Engineer: A lone tryptophan on a strand marks this site, between a helix and an acidic loop of the ribonuclease E inhibitor RraB from Colwellia.

The target is MRKLSVLFSLLLIGSCEAGNDSATTQEFDYSKTDSELISTMVKMGSDVSKEHQITYLIYCSTEQQVKKILAGAIQQGFEDDYVSYSDKDKMWSTSLIKNLKLNLNEISSNRAMLAPLIPPNGCKPIRWGSIVEM

The starting antibody Fv is VH: EVKLVESGGDLVKPGGSLKLSCAASGFDFIIYPMSWVRQTPDKRLEWVATISAAGGRKYYPDSVKGRFTISRDNAKNTLYLQMSSLKSEDTAMYYCARDRFSGQGIFDYWGQGTTVTVSS VL: DIELTQSPSSLTVTAGEKVTMSCKSSQSLLDDNGDRNLLTWYQQKPGQPPKLLIYWASTRESGVPDRFTGSGSGRDFTLTISSVQAEDLAVYYCQNSGRNSPTFGAGTKLELK

Modelled complex:
């Protein structure tokens, strides 16, 4: 395991979660959150000319919700990671991975490919993380 | 009904090559990581390879790394194991196994197996 | 690699008896959160592939009879069959099902008198 990858993935996941999302999904501002995370990664030394392994984080109440999202995402060209369950959070999770340029349009357009797969209730907003590529 | 059918097992000489296939049906193959697990003549079980559901991530134990390649064709619902530089210790029944939780190594369905014999 | 030691290597019992078998791991099988024991049990009947019985040390797979119980934590695990039936004639394997390379115990063979 790369020491750098573990540290940045955990930090970026935490830094993207600005409080619990109690607002409606149509009011969640992904663009602001994405812009802040990209800026942070650039300050940490990310080379924007390189592709980054972008990991989208899926959290849902049931295993079936996660598996259904996984099936659709694989058809859309995402790579999968393993499915997990957190007893603490009472949620099922998976990761969906693509190698993308570190820019707002690529990150948001690929999240938009996942949006139709997300059920209206039971899943958290889609956040992402990445390793800094220098 | 979940069904896994292995094929391609044969008698081969040391240093030879062989490709195993596993035909999957009765479930949505594309969302499941798949594995090969072998059972040697002394009845010991050994994990051989795992491939992610999309096929982009592959894992091997040191005993076969560099000699075996796992692959899948999601359009054909088929799992493969390409074996090369075969050794006598590779003699085993090779099972195709479905990984319940994306690489956690919990094998909820197994095929009937295909026999590989490596002998001079 | 994690080594799993199963004991006894074989058992001969009469139908209806309680059977207990052991699986001991060289390292703790608790996951990183300390929530789950990453230990799996399989049953392999003569002439058949292995069949999943129990995962996460104590969670019974769907369709597995209530007489099968998994227990234990950390390094020490037990499979118990509360009242053995003729159809339980098999070899029972434990498996490390963590993220490190999966490894299997050598098995416990269950025979009926």
């Amino acid at each position: 395991m790369r020491k750098l990858s573990v540290l940045f993935s955990l930090l970026l996941i935490g830094s993207c979660e600005a409080g619990n999302d109690s607002a409606t999904t149509q009011e969640f501002d992904y663009s602001k959150t994405d812009s802040e995370l990209i800026s942070t990664m650039v300050k940490m030394g990310s080379d924007v000319s390189k592709e980054h392994q972008i990991t989208y984080l899926i959290y849902c109440s049931t295993e079936q919700q996660v598996k259904k999202i996984l099936a659709g995402a694989i058809q859309q060209g995402f790579e999968d990671d393993y499915v997990s369950y957190s007893d603490k959070d009472k949620m099922w999770s998976t990761s969906l991975i693509k190698n993308l340029k570190l820019n707002l349009n690529e990150i948001s357009s690929n999240r938009a490919m996942l949006a139709p797969l997300i059920p209206p209730n039971g899943c958290k907003p889609i956040r992402w993380g990445s390793i800094v590529e220098m | 009904e979940v069904k896994l059918v292995e094929s391609g097992g044969d008698l081969v000489k040391p240093g030879g090559s062989l490709k195993l296939s596993c035909a999957a049906s009765g479930f949505d193959f594309i969302i499941y990581p798949m594995s090969w697990v072998r059972q040697t003549p002394d009845k010991r079980l050994e994990w051989v390879a795992t491939i992610s559901a999309a096929g982009g991530r592959k894992y091997y134990p040191d005993s076969v790394k560099g000699r075996f390649t796992i692959s899948r064709d999601n359009a054909k619902n088929t799992l493969y194991l390409q074996m090369s530089s075969l050794k006598s210790e590779d003699t085993a029944m090779y099972y195709c196994a479905r990984d319940r939780f994306s690489g956690q190594g919990i094998f909820d369905y197994w095929g009937q197996g295909t026999t590989v014999t490596v002998s001079s | 690699d994690i080594e799993l030691t199963q004991s006894p290597s074989s058992l001969t019992v009469t139908a209806g008896e309680k059977v207990t078998m052991s699986c001991k791991s060289s390292q703790s099988l608790l996951d990183d959160n300390g929530d789950r024991n990453l230990l799996t049990w399989y049953q392999q009947k003569p002439g058949q592939p292995p069949k999943l019985l129990i995962y996460w040390a104590s969670t019974r797979e769907s369709g597995v009879p209530d007489r099968f119980t998994g227990s234990g934590s950390g390094r020490d695990f037990t499979l118990t069959i509360s009242s053995v039936q003729a159809e339980d004639l098999a070899v029972y394997y434990c498996q490390n099902s963590g993220r490190n390379s999966p490894t299997f115990g050598a098995g416990t063979k269950l025979e009926l008198k």

Analyst: That is target W92, numbering each chain sequentially. Binder residues are labelled heavy or light, and the rest are the target's. All structures and binding effects here are model predictions, not laboratory measurements. The best design so far is the template for each variant.

Engineer: What does heavy G56K+F101Y do? G56 in CDR-H2 hydrogen-bonds to E79 through its backbone, and F101 in CDR-H3 rests on W92.

Analyst: Predicted affinity is about the same, so the template stays. The pose shifts. Heavy K56 lies against E79, while heavy Y101 meets L70, Y82 and V83 and hydrogen-bonds to D80 and the D81 backbone. Heavy R57 loses its salt bridge with D81, so gains and losses may cancel.

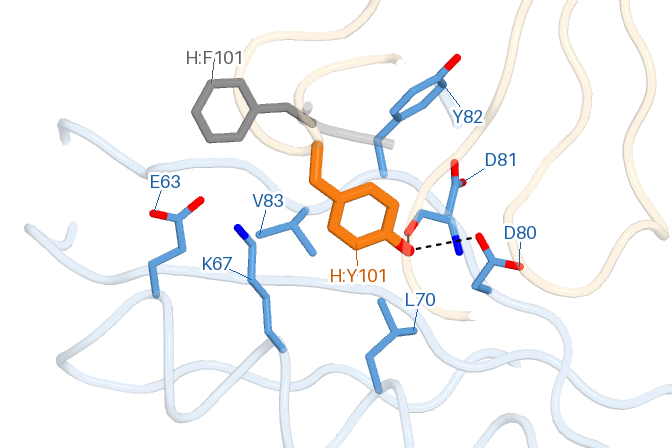
Heavy F101Y near L70, D80, D81, Y82 and V83, with the old side chain gray, the new one orange and target residues blue. The close-ups each come from a single predicted structure, whose polar contacts are dashed; the description keeps to bonds found in a majority of the models.

Engineer: And heavy S102F + light D35R? S102 touches Y82 and V83, and D35 in CDR-L1 sits near the like-charged D87.

Analyst: It ranks worse and is dropped. No reliable pose emerges. Phenylalanine may crowd the strand, but the charge reversal could also be responsible.

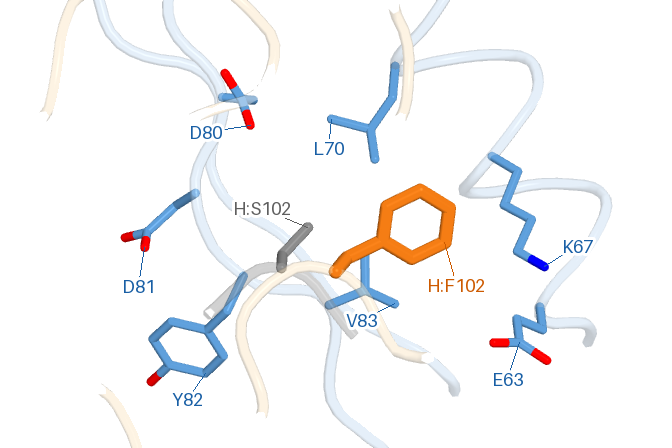
Heavy S102F with target D80, D81, Y82 and V83.

Engineer: How about heavy G56S+R100Y? G56 has its backbone bond to E79, and R100 in CDR-H3 has no consistent partner.

Analyst: This variant is predicted to bind far more weakly, and we discard it. Its placement is too uncertain to explain the loss or assign it to either mutation.

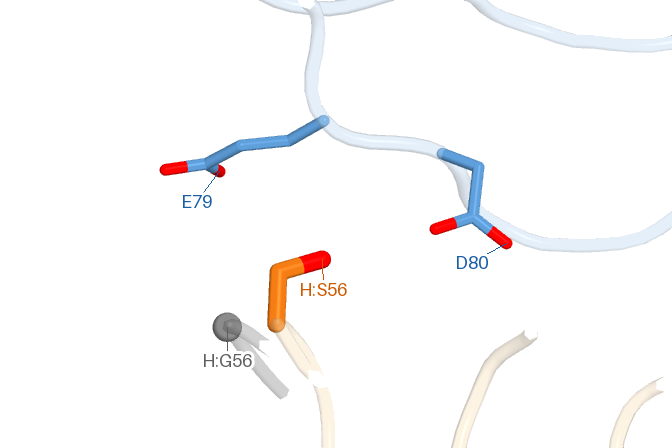
Heavy G56S with target E79 and D80.

Engineer: What about heavy I31L+G56Y, replacing that glycine again, along with a CDR-H1 isoleucine that lies on K67 and A71?

Analyst: Predicted affinity is much lower, so the starting design remains the template. Again the pose is unresolved. Leucine's different branching or tyrosine's bulk might fit poorly.

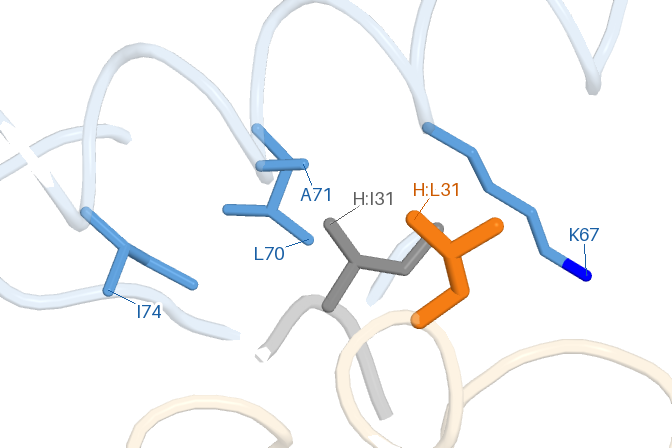
Heavy I31L with target K67, L70, A71 and I74.

Engineer: Heavy P33 in CDR-H1 makes no lasting contact. What happens with P33Q?

Analyst: The mutation is computed to be favorable and enters the template. Glutamine hydrogen-bonds to D80 and the D81 backbone, probably supplying a donor that proline lacks. Heavy R100 also gains a salt bridge with E63, though near the positive K67, and heavy F101 pairs backbones with V83.

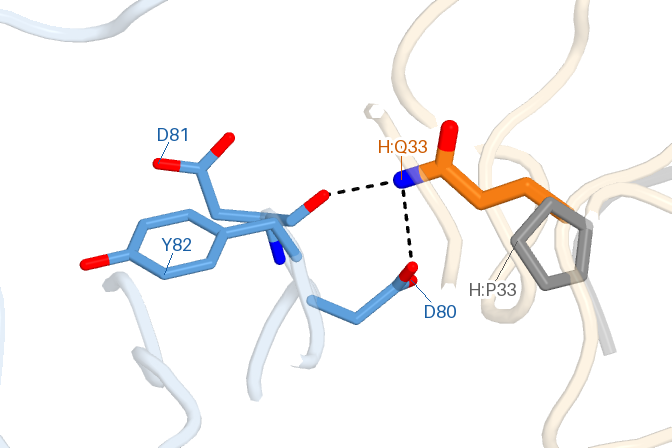
Heavy P33Q with target D80, D81 and Y82.

Engineer: And heavy R57H? In this template the CDR-H2 arginine only brushes Q53, E79, D80, D81 and I97.

Analyst: It is predicted to be deleterious, so arginine stays. Histidine settles against E79, but it is shorter and mostly uncharged, which probably suits this acidic patch less well.

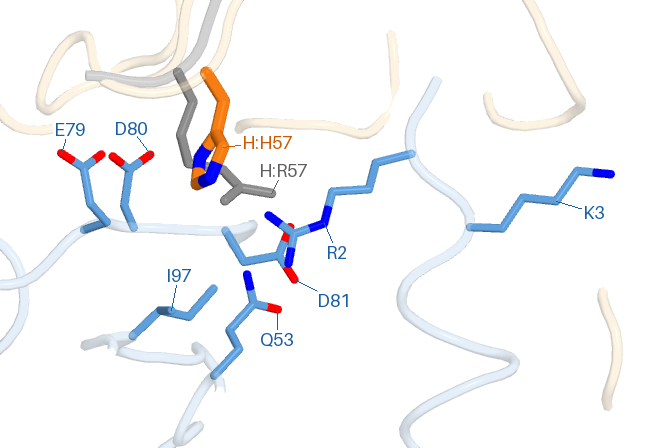
Heavy R57H with target Q53, E79, D80, D81 and I97.

Engineer: What of heavy A53S+R100D? The A53 backbone in CDR-H2 bonds to D80, and R100 pairs with E63 beside K67.

Analyst: The pair ranks far worse and is set aside. There is no dependable pose to inspect. Aspartate could turn attraction to E63 into repulsion, although the serine may contribute.

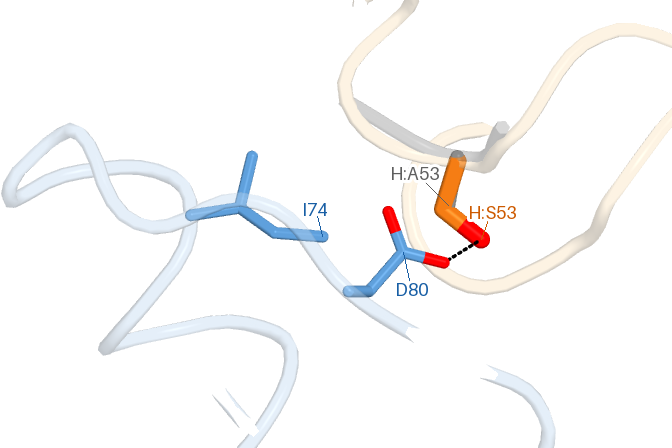
Heavy A53S with target I74 and D80.

Engineer: Suppose we take heavy G56A alone, at the glycine whose backbone bonds to E79?

Analyst: Predicted binding is weaker, and we keep glycine. Alanine touches E79 without that bond, and heavy A54 loses its packing on I74 and E79. The methyl may displace the loop, though lysine was tolerated here alongside heavy F101Y, so size alone is no explanation.

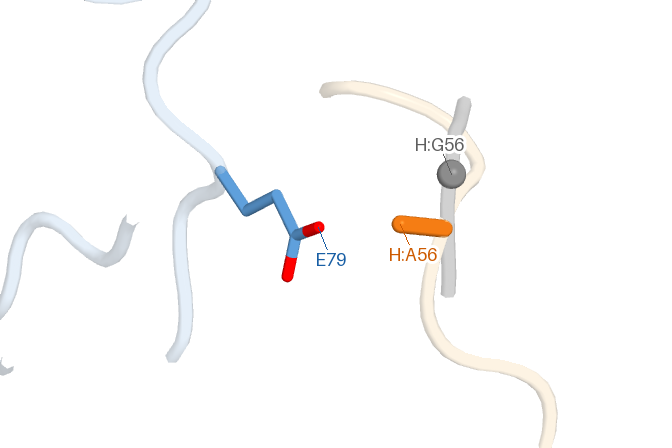
Heavy G56A with target E79.

Engineer: How does light D35E+R36H fare? D35 now has no regular partner, while R36 salt-bridges D87 and bonds to the Y85 backbone.

Analyst: It is predicted to bind more tightly and becomes the template. Light E35 lies against S86 and hydrogen-bonds to it, while light H36 only grazes Y85 and D87. Glutamate's extra reach may outweigh the lost salt bridge, but neither mutation is seen alone.

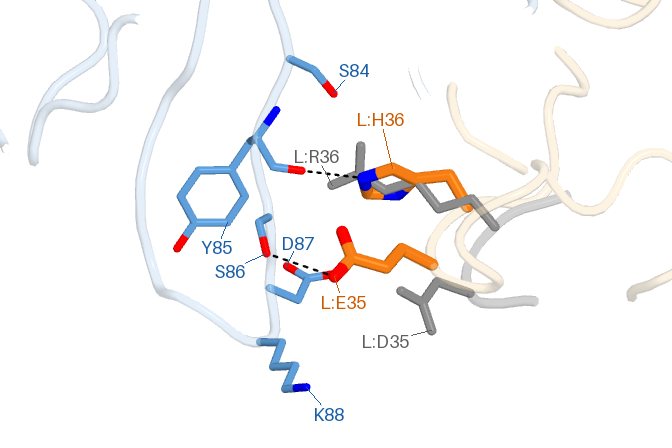
Light D35E+R36H with target Y85, S86, D87 and K88.

Engineer: And heavy I30L+I31V? On the helix, I30 touches I74, and I31 covers K67, L70 and A71.

Analyst: Predicted affinity is higher, and both carry forward. Heavy L30 spreads across A71, I74 and Q75, while the smaller heavy V31 keeps K67 and A71. Together they probably match the helix surface better. Light N100 also gains a backbone bond with M1.

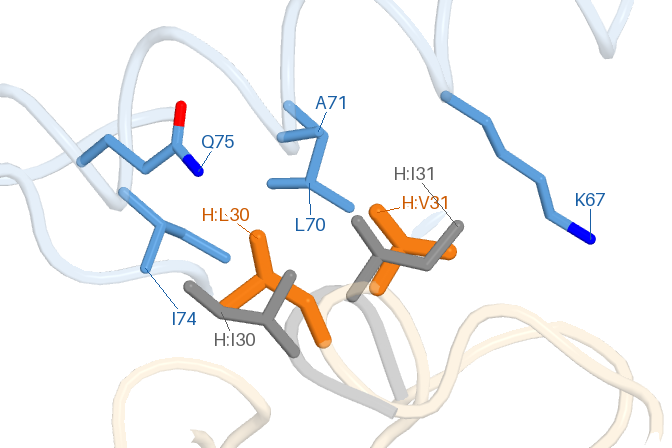
Heavy I30L+I31V with target K67, L70, A71, I74 and Q75.

Engineer: What about heavy Y32D + light H36Y? Y32 hydrogen-bonds to K67, and H36 by now hydrogen-bonds to D87.

Analyst: This is computed to be strongly unfavorable, leaving the template unchanged. Heavy D32 salt-bridges K67, and light Y36 bonds to the Y85 backbone. However, heavy Q104 loses its bond to S84, light E35 its packing on S86, and light N100 its bond to M1. An exposed salt bridge may not repay those losses.

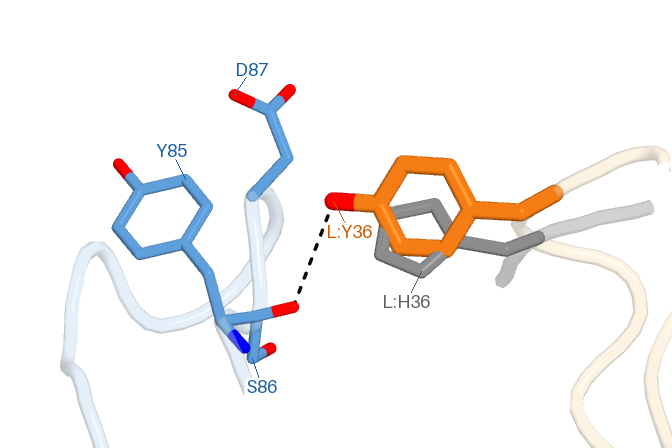
Light H36Y with target Y85, S86 and D87.

Engineer: What does heavy S102G+Q104G do in CDR-H3? S102 rests on V83 and pairs backbones with it, while Q104 bonds to S84 and the V83 backbone.

Analyst: It ranks better and is the new template. The glycines hardly touch the target, and the pose shifts. Heavy F101 gains packing on E63 and V66, and heavy Y32 on K67, while heavy Q33 loses its bonds to D80 and D81, and heavy R57 a salt bridge with D81. A trimmer, more flexible loop may let the phenylalanine seat more fully.

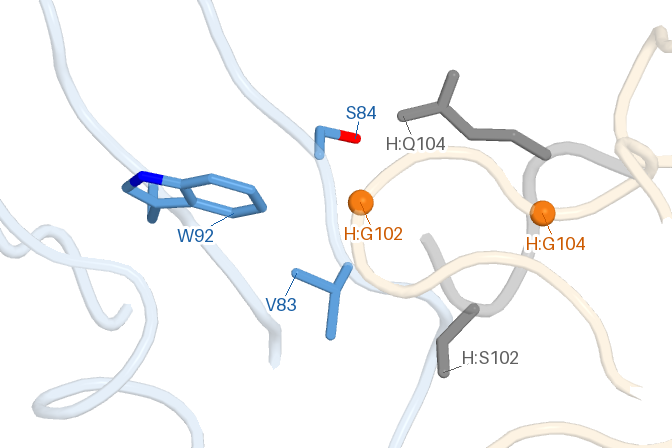
Heavy S102G+Q104G with target V83, S84 and W92, the old binder overlaid on the new pose.

Engineer: Heavy Q33 now just skims Y82. What happens with Q33I?

Analyst: Predicted affinity is far lower, so glutamine stays. Isoleucine packs against Y82, but the pose moves. Heavy F101 regains its backbone bond to V83 while leaving E63, V66 and K67. That lost packing probably matters more than the new contacts.

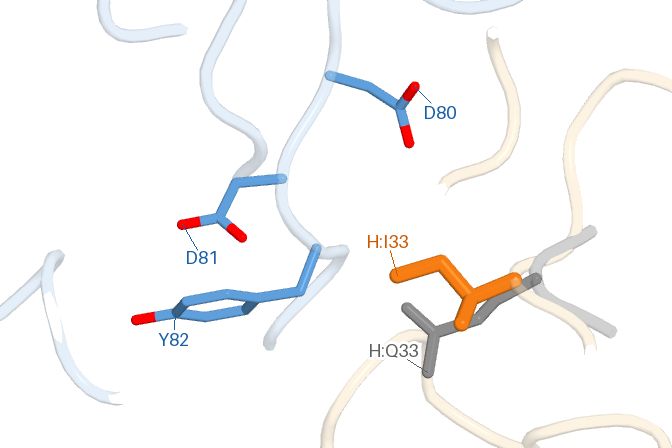
Heavy Q33I with target D80, D81 and Y82.

Engineer: And heavy R57K+F101T? R57 bonds to Q53, and F101 nestles among E63, V66, K67, L70, V83 and W92.

Analyst: The variant is predicted to be highly deleterious and is rejected. Heavy K57 makes only glancing contacts. Heavy T101 bonds to E63 and touches K67 and V83, and heavy G102 pairs backbones with V83, but V66, L70 and W92 lose their partner. Threonine is probably too small for this pocket, though lysine may share the blame.

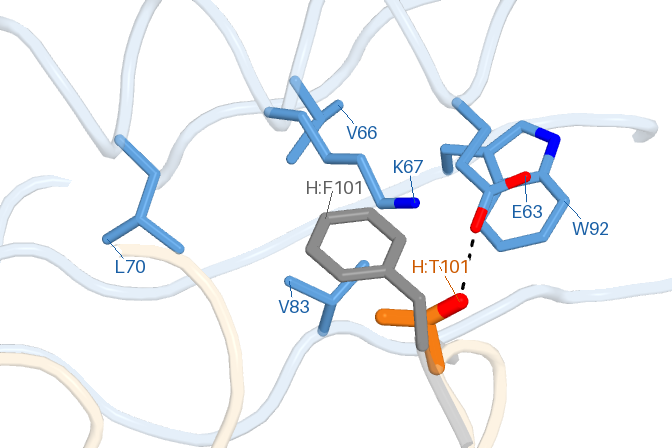
Heavy F101T with target E63, V66, K67, L70, V83 and W92.

Engineer: Which design comes out best, and what does this target want?

Analyst: It carries heavy I30L+I31V+P33Q+S102G+Q104G and light D35E+R36H, and ranks far better than the start, with a confidently predicted interface.

Its sequence is VH: EVKLVESGGDLVKPGGSLKLSCAASGFDFLVYQMSWVRQTPDKRLEWVATISAAGGRKYYPDSVKGRFTISRDNAKNTLYLQMSSLKSEDTAMYYCARDRFGGGGIFDYWGQGTTVTVSS VL: DIELTQSPSSLTVTAGEKVTMSCKSSQSLLDDNGEHNLLTWYQQKPGQPPKLLIYWASTRESGVPDRFTGSGSGRDFTLTISSVQAEDLAVYYCQNSGRNSPTFGAGTKLELK

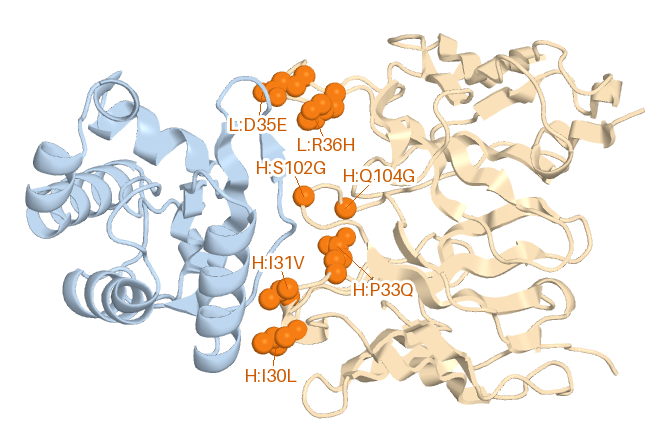
The whole final complex, with the target pale blue, the binder pale orange and side chains that differ from the start as orange spheres.

Analyst: The predictions favor an aromatic ring at heavy 101, between the helix and W92, with glycines at heavy 102 and 104. Along the helix, they favor aliphatic heavy L30 and V31, with heavy Y32 on K67. Around the acidic loop, the backbones of heavy A53 and A54 hold D80, and the preferred residues are glutamine at heavy 33, glycine at heavy 56 and arginine at heavy 57. Polar light E35 and H36 engage S86 and D87, while light R99 holds Y82.

They disfavor isoleucine at heavy 33, alanine at heavy 56 and histidine at heavy 57. Replacing heavy Y32 or R100, or shrinking heavy F101, also looks risky, though that evidence comes only from paired mutations. An added hydrogen bond or salt bridge is no assurance of higher predicted affinity when packing elsewhere is lost.